The site on ECF RNA polymerase sigma factor SigE from Parabacteroides poses a problem of mixed chemistry. Its largely helical surface sets acidic side chains among nonpolar ones, so an antibody Fv must cover the greasy patches without stranding carboxylates away from water or a partner. Every structure and binding outcome here is computed, and none is measured.

Target: MPAYHDNESDTDVLKDFSEILFSNEETIPSPETEYLRSLVWTELEIALAELPPEQQEIFELTELDGILVKEISKTTGVSVNTLLSRKHYAVEHLRKRLAGLYQDILYS

Starting Fv: VH: EVQLQQSGAELVKPGASVKLSCTASGFTFTTHYMHWVKQRPEQGLEWIGRIFPGVGKTKYDPKFQGKATITADTSSNTAYLQLSSLTSEDTAVYYCARGIYLDYWGQGTTLTVSS VL: DIVLTQSQKFMSTSVGDRVSVTCKASQNIVNTLAWYQQKPGQSPKALIYSATNRYSGVPDRFTGSGSGTDFTLTISNVQSEDLAEYFCQQHGPFSATFGGGTKLEIK

Predicted complex (target, then binder):
């Protein structure tokens, strides 16, 4: 969850997709729910693969694996500022790349 | 220059375990994924898994969960693949490769599992 | 899961010819595809990333093309040292998926 976004002027596409991908199954799965999850996973996988390696790496380690930027900086020797910059570009790419799918889900 | 030097050929009996190594030079080891890939003549290339050595985070293909264990030693710039409970299906050439794009590959280690 | 299919397992050609190796993805992968060359007795060598980009040191007679689901590695002016097996691979964060390979023989 980004701490910098207190003004919700932009759509939180990545948060909504995260809830689709990682929500616990409290209810009986349906064909529609399974299709939606698969669609979101496939699009995320491809969108991440479009990124430069360093941007792909930092997004995976922080957002998918839950590792703190400070920890990554300490063990790799890459500055926190550089890691945050890479993550910013990755997040912006994903928001743009996934925006069309988000609209289709909302208004279909 | 980027180099990945793998350990020598292994001949082992079924049921045993083996640990293969891949020593990196020419780049910063802690900032690149290291992958392990299995090759058999009729089965092609199969991805086993990867590690990010700077953090130690691993990911495996489900087919290799419980079979393979990937580790890294950042003081020696070496990645390891441990294979347990060996069977004839584990007879293969094993490669290490660097980075998300697998842009540099080691020379391969031949593992033969024979009774 | 993404599946990569190289429908031609074997191809035969002559020095000087132009040959195309194909790879089909089971779903749209945009341009996230790489090509590798493996000569007999050697490890794979990276040729192409992101469908069309040659790595440094790869001869310009090797050309990657395609996007979406249909990808092609074209070798123009084939040389005897191009005797190898060629693999496609989808590069992504969750796994490395390889095509089954295409063995190129040179008469």
């Amino acid at each position: 969850m980004p701490a910098y976004h207190d003004n919700e002027s932009d759509t939180d596409v990545l948060k909504d997709f995260s809830e689709i991908l990682f929500s616990n199954e409290e209810t009986i799965p349906s064909p529609e729910t399974e299709y939606l999850r698969s669609l979101v996973w496939t699009e995320l996988e491809i969108a991440l693969a479009e990124l430069p390696p360093e941007q792909q790496e930092i997004f995976e380690l922080t957002e998918l694996d839950g590792i703190l930027v400070k920890e990554i900086s300490k063990t790799t020797g890459v500055s926190v500022n550089t890691l945050l910059s890479r993550k910013h570009y990755a997040v912006e790419h994903l928001r743009k790349r996934l925006a069309g799918l988000y609209q289709d889900i909302l208004y279909s | 220059e980027v180099q990945l030097q793998q350990s020598g050929a292994e001949l082992v009996k079924p049921g045993a375990s083996v640990k293969l190594s891949c020593t990196a030079s020419g780049f910063t080891f802690t900032t690149h994924y290291m992958h392990w890939v299995k090759q058999r003549p009729e089965q092609g290339l199969e991805w086993i898994g990867r590690i990010f050595p700077g953090v130690g985070k691993t990911k495996y293909d489900p087919k290799f969960q419980g079979k393979a264990t990937i580790t890294a030693d950042t003081s020696s710039n070496t990645a390891y693949l441990q294979l347990s409970s060996l069977t004839s299906e584990d007879t293969a050439v094993y490669y290490c490769a660097r980075g998300i794009y697998l842009d540099y590959w080691g020379q391969g280690t031949t593992l033969t599992v024979s009774s | 899961d993404i599946v990569l299919t190289q429908s031609q397992k074997f191809m035969s050609t002559s020095v000087g010819d132009r040959v195309s190796v194909t790879c089909k993805a089971s779903q749209n992968i945009v341009n996230t595809l790489a090509w590798y060359q493996q000569k007999p007795g050697q490890s794979p060598k990276a040729l192409i990333y992101s469908a069309t980009n040659r790595y440094s040191g790869v001869p310009d007679r090797f050309t990657g093309s395609g996007s979406g689901t249909d990808f092609t590695l074209t070798i123009s002016n084939v040389q005897s040292e191009d005797l190898a097996e060629y693999f496609c691979q989808q590069h992504g964060p969750f796994s490395a998926t390889f095509g089954g390979g295409t063995k190129l023989e040179i008469k």

Numbering is sequential along each chain. Antibody residues are marked heavy or light, and all others are the target's. Each mutant is built on the incumbent, the best design so far.

Mutant heavy p.Lys57Ser/p.Ile100Arg; predicted affinity falls far below that of the starting design. Heavy Lys57 originally rests against Asp65, and heavy Ile100 against Pro53, Gln56 and Glu57. Arginine might seem suited to this acidic neighborhood, but the mutant has no reliable placement, and neither mutation can be blamed alone.

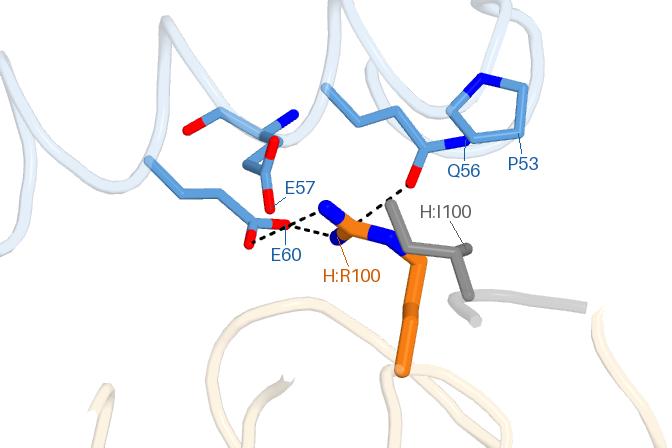
Heavy p.Ile100Arg beside Pro53, Gln56, Glu57 and Glu60, with the old side chain gray, the new orange and target residues blue. Only one of the repeated predictions is pictured each time, with dashes for its possible hydrogen bonds; the discussion ignores those that don't recur across predictions.

Note: heavy p.Ile100Leu is expected to weaken the complex. The packing on Pro53, Gln56 and Glu57 gives way to an uncertain pose. Leucine is similarly nonpolar but branches farther from the backbone, so shape probably matters here in CDR-H3.

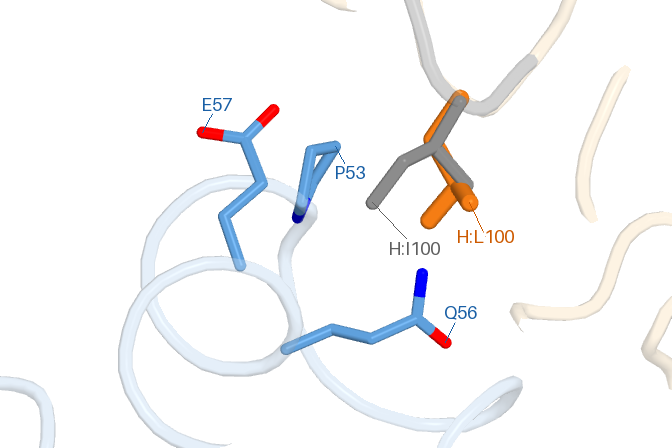
Heavy p.Ile100Leu beside Pro53, Gln56 and Glu57.

The modeled complex suggests that heavy p.Lys57Thr with light p.Gln27Thr/p.Ile29Leu/p.Phe94Glu greatly loosens binding. In the incumbent, heavy Lys57 meets Asp65, light Gln27 grazes Thr42, light Ile29 meets Ile46, and light Phe94 covers Trp41, Glu45, Leu48 and Leu64. No dependable pose remains. A carboxylate on that mostly nonpolar patch is a plausible cause, though not an isolated one.

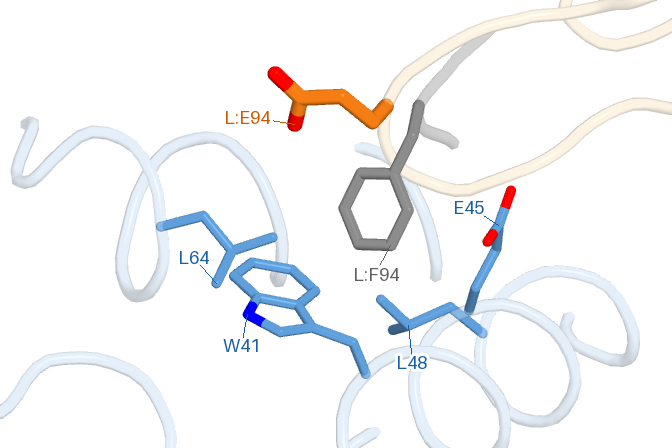
Light p.Phe94Glu, overlaid on the earlier pose, with Trp41, Glu45, Leu48 and Leu64.

Given light p.Gln27Ile, the mutant is expected to surpass the incumbent in binding, and replaces it. Both side chains only brush Thr42, so the contacts do not explain the gain.

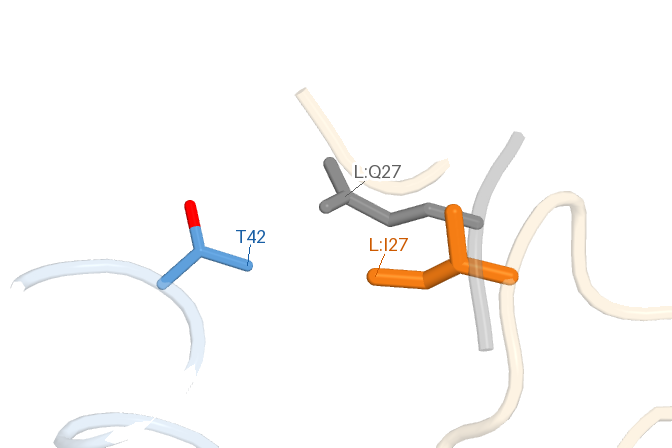
Light p.Gln27Ile beside Thr42.

On this prediction, light p.Thr32Met would make binding much weaker. The threonine sits against Ala49 and Glu50, whereas the mutant cannot be placed with confidence. Methionine may be too long for a position so close to the helix.

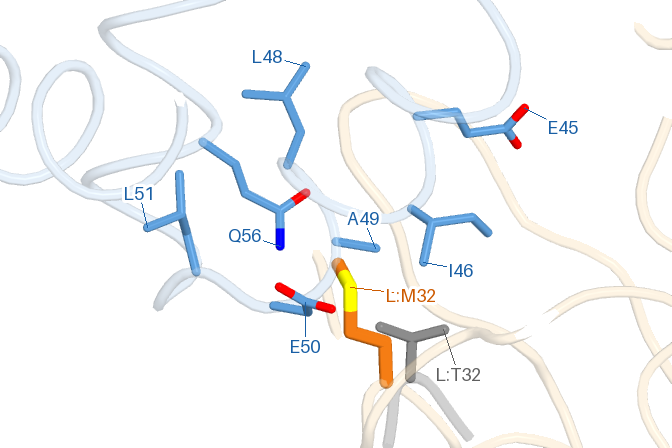
Light p.Thr32Met, overlaid on the earlier pose, with Ala49, Glu50 and their neighbors.

Mutant heavy p.Thr30Ser/p.Val55Trp/p.Ile100Thr with light p.Pro93Arg; computed affinity drops sharply. Beforehand, heavy Thr30 hydrogen-bonds to the Thr75 backbone, heavy Val55 meets Ile67, heavy Ile100 covers Pro53, Gln56 and Glu57, and light Pro93 lies on Glu45, Leu48 and Ala49. The new contacts are uncertain. Tryptophan or arginine may crowd the interface, but the effects cannot be separated.

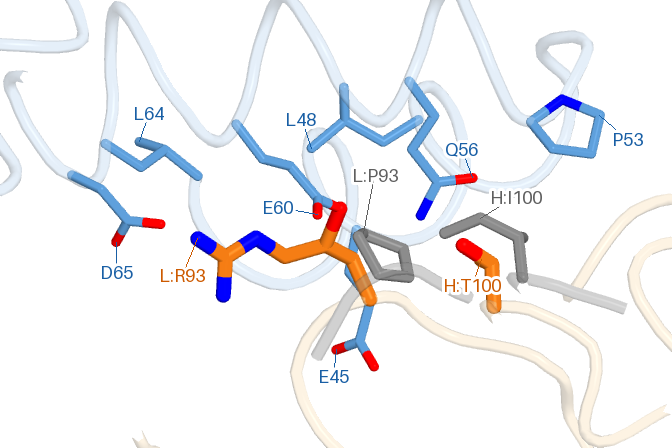
Light p.Pro93Arg and heavy p.Ile100Thr near Glu45, Leu48, Pro53, Gln56 and Glu60.

Note: heavy p.Gly54Gln is expected to weaken the complex severely. The glycine backbone hydrogen-bonds to Thr75, and glutamine leaves no trustworthy pose. This CDR-H2 turn may need glycine's conformational freedom or its small size.

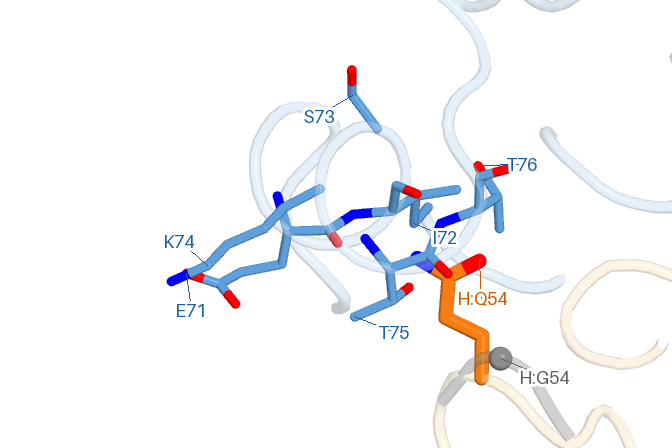
Heavy p.Gly54Gln, overlaid on the earlier pose, with Glu71 through Thr76.

The modeled complex suggests that light p.Gly92Val loosens binding. Like glycine, valine only skims Ala49 and Gln56, but neighboring light Pro93 trades contact with Ala49 for Gln56. The added bulk may nudge CDR-L3 into a poorer fit.

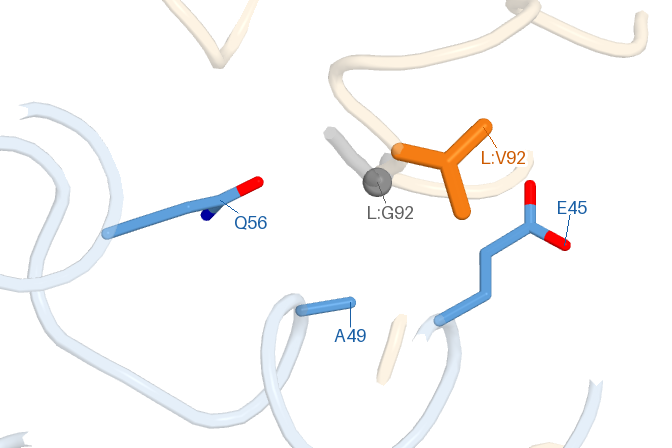
Light p.Gly92Val beside Glu45, Ala49 and Gln56.

Given heavy p.Phe52Tyr/p.Lys57Val, the mutant is expected to bind better than the incumbent, and both mutations are kept. Tyrosine retains the ring's contacts with Glu57 and Leu61 but loses Thr76. Valine holds lysine's contact with Asp65 and adds Ile67. That nonpolar packing may help, although neither mutation is tested alone.

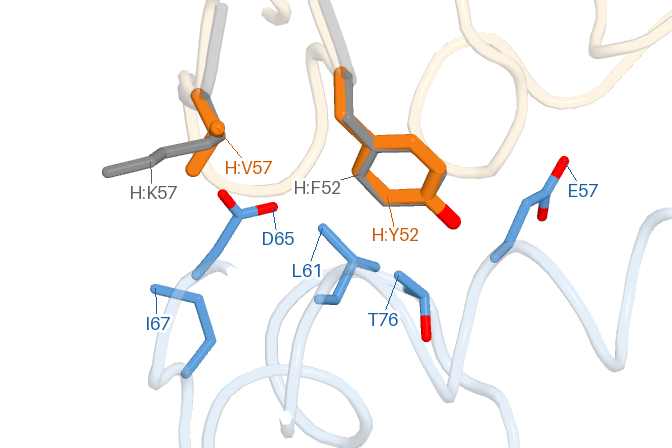
Heavy p.Phe52Tyr/p.Lys57Val with Glu57, Leu61, Asp65, Ile67 and Thr76.

On this prediction, heavy p.Thr31Arg would make binding stronger, and it joins the incumbent. Threonine simply leans on Thr76, while arginine also hydrogen-bonds to that residue's backbone and reaches Val78. Nearby, heavy Thr30 bonds to the Thr75 backbone, heavy Tyr52 bonds to Glu57, and heavy Val55 meets Thr75, though heavy Gly54 loses its bond. No salt bridge appears, so reach and hydrogen bonding are the likelier benefits.

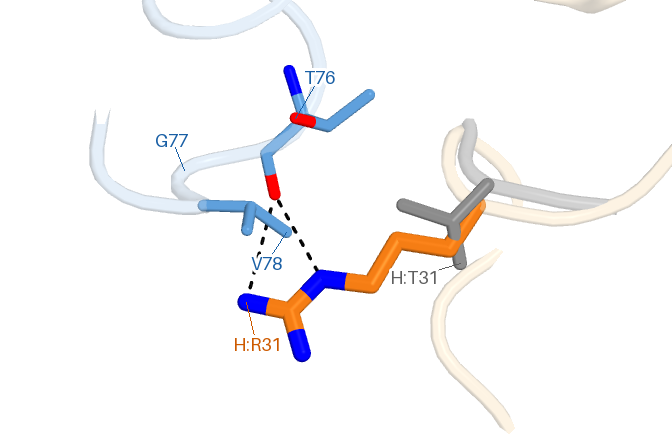
Heavy p.Thr31Arg beside Thr76, Gly77 and Val78.

Mutant heavy p.Ile100Thr/p.Tyr101Arg with light p.Val30Thr/p.Pro93Ser; predicted affinity rises, and all four are carried forward. Heavy Thr100 keeps Gln56 and Glu57 but releases Pro53, which heavy Arg101 touches as tyrosine did. Light Thr30 gives up Ile46 and adds a hydrogen bond to Glu50. Light Ser93 keeps Glu45, leaves Leu48 and Ala49, and turns proline's contact with Glu60 into a hydrogen bond. Light Phe94 picks up Leu48, while light Ile29 loses its packing on Ile46. Pairing hydroxyls with carboxylates plausibly helps, but the credit belongs to the set.

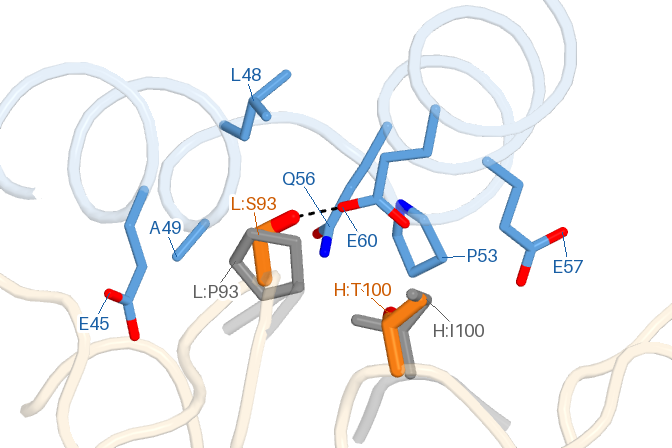
Light p.Pro93Ser and heavy p.Ile100Thr near Glu45, Pro53, Gln56, Glu57 and Glu60.

Note: heavy p.Thr30Ser/p.Tyr33Ile with light p.Ile29Leu/p.Gly92Val is expected to weaken the complex greatly. The Fv shifts to another pose, in which none of the new residues holds a steady contact. The two light positions were marginal already. Losing the hydrogen bonds from heavy Thr30 to Thr75 and from heavy Tyr33 to Glu60, along with the ring's packing on Glu57, may matter more.

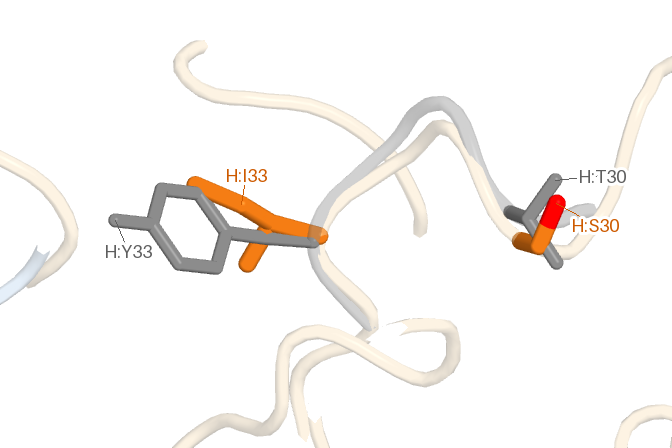
Heavy p.Thr30Ser/p.Tyr33Ile, with the old binder overlaid on the new pose and no target residue near enough to draw.

The modeled complex suggests that heavy p.Tyr33Arg/p.Thr100Ala with light p.Thr32Pro/p.Ser93Phe loosens binding drastically. Heavy Arg33 bonds to Gln56 instead of Glu60, and heavy Ala100 trades Gln56 and Glu57 for Pro53. Light Pro32 keeps Ala49 and Glu50, while light Phe93 spreads over Leu48, Gln56, Glu60 and Leu64 without serine's hydrogen bond. Heavy Tyr52 switches its bond from Glu57 to Glu60, and heavy Val55 leaves Ile67. Stripping Glu60 of two established partners may outweigh the added packing.

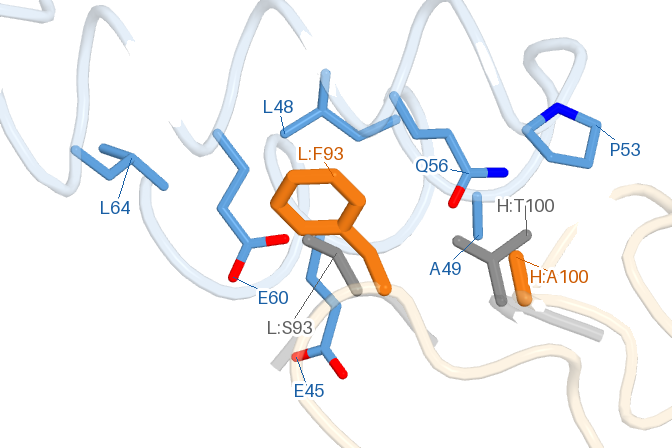
Light p.Ser93Phe and heavy p.Thr100Ala near Leu48, Pro53, Gln56, Glu60 and Leu64.

Given light p.Ser93Val, the mutant is expected to roughly equal the incumbent in binding, so serine stays. Valine exchanges the Glu45 contact and Glu60 hydrogen bond for packing against Gln56 and Glu60. That bond, taken alone, appears replaceable.

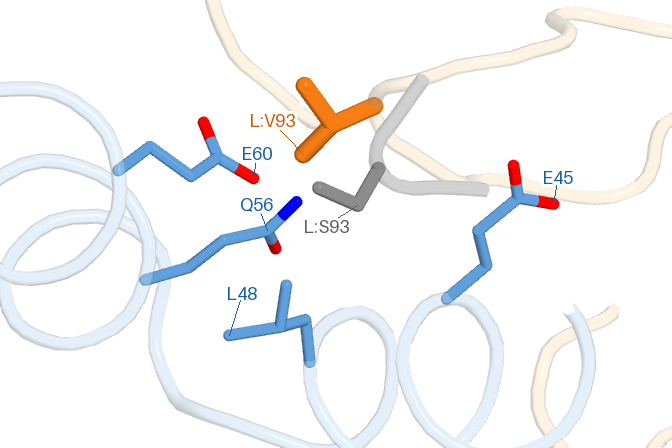
Light p.Ser93Val beside Glu45, Leu48, Gln56 and Glu60.

On this prediction, heavy p.Arg50Lys would leave binding about the same, and arginine stays. Either cation forms the salt bridge to Glu60, which probably explains the tolerance. Elsewhere, heavy Val57 gains Leu61, and heavy Thr100 swaps packing on Glu57 for a hydrogen bond.

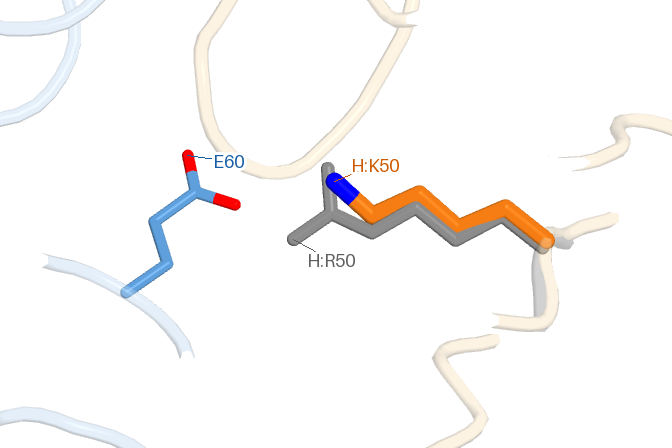
Heavy p.Arg50Lys beside Glu60.

Mutant heavy p.Val55Asn; modeled affinity falls steeply. Valine nestles against Ile67 and Thr75, and asparagine yields no convincing pose. A polar amide probably pays too much to shed its water beside Ile67.

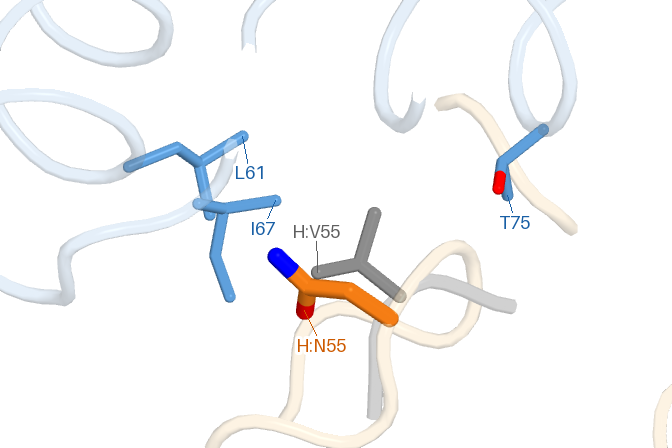
Heavy p.Val55Asn, overlaid on the earlier pose, with Leu61, Ile67 and Thr75.

Note: heavy p.Tyr52Ser is expected to leave the complex far weaker. Tyrosine lies across Glu57 and Leu61 and hydrogen-bonds to Glu57, while the mutant's placement is unresolved. Serine keeps a hydroxyl but presumably lacks the ring's reach and surface.

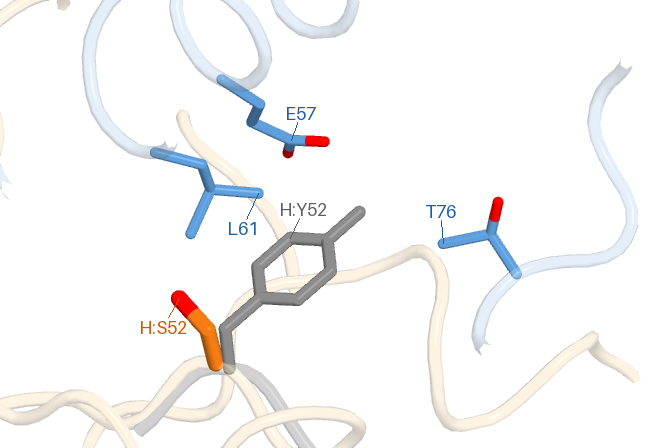
Heavy p.Tyr52Ser, overlaid on the earlier pose, with Glu57, Leu61 and Thr76.

The best design overall carries heavy p.Thr31Arg/p.Phe52Tyr/p.Lys57Val/p.Ile100Thr/p.Tyr101Arg and light p.Gln27Ile/p.Val30Thr/p.Pro93Ser. It is predicted to bind far better than the start, through a confidently modeled interface.

Final Fv: VH: EVQLQQSGAELVKPGASVKLSCTASGFTFTRHYMHWVKQRPEQGLEWIGRIYPGVGVTKYDPKFQGKATITADTSSNTAYLQLSSLTSEDTAVYYCARGTRLDYWGQGTTLTVSS VL: DIVLTQSQKFMSTSVGDRVSVTCKASINITNTLAWYQQKPGQSPKALIYSATNRYSGVPDRFTGSGSGTDFTLTISNVQSEDLAEYFCQQHGSFSATFGGGTKLEIK

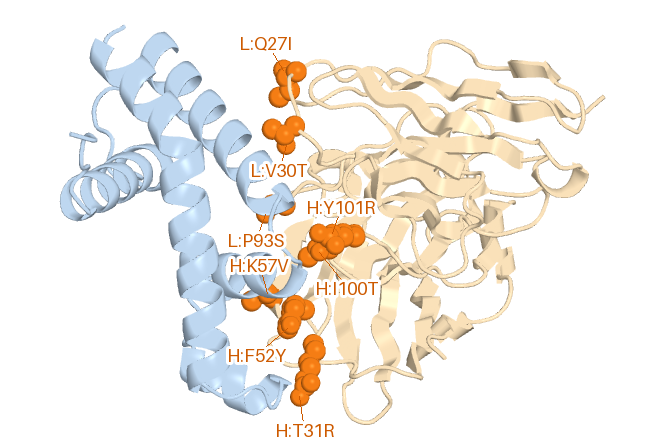
The final complex, with the target pale blue, the binder pale orange and side chains that differ from the start as orange spheres.

The predictions favor nonpolar cover in two places: an aromatic light Phe94 over Trp41, Leu44, Leu48 and Leu64, and a ring at heavy 52 with valines at heavy 55 and 57 around Leu61 and Ile67. At the carboxylates they favor polar partners, with arginine or lysine at heavy 50 and tyrosine at heavy 33 for Glu60. The hydroxyl of light Thr30 suits Glu50, and heavy Thr100 and Arg101 cover Pro53, Gln56 and Glu57, though these mutations succeed only as part of a group. Light 93 accepts serine or valine. Around Thr75 and Thr76, the models favor hydrogen bonds to the target backbone from heavy Thr30 and the long heavy Arg31. They also prefer isoleucine at light 27, for no evident reason.

The predictions disfavor glutamine in place of heavy Gly54, valine in place of light Gly92, methionine at light 32, leucine at heavy 100, an amide at heavy 55 and loss of the ring at heavy 52. More tentatively, since the evidence comes from combined mutations, they argue against replacing heavy Tyr33 or putting an acid at light 94.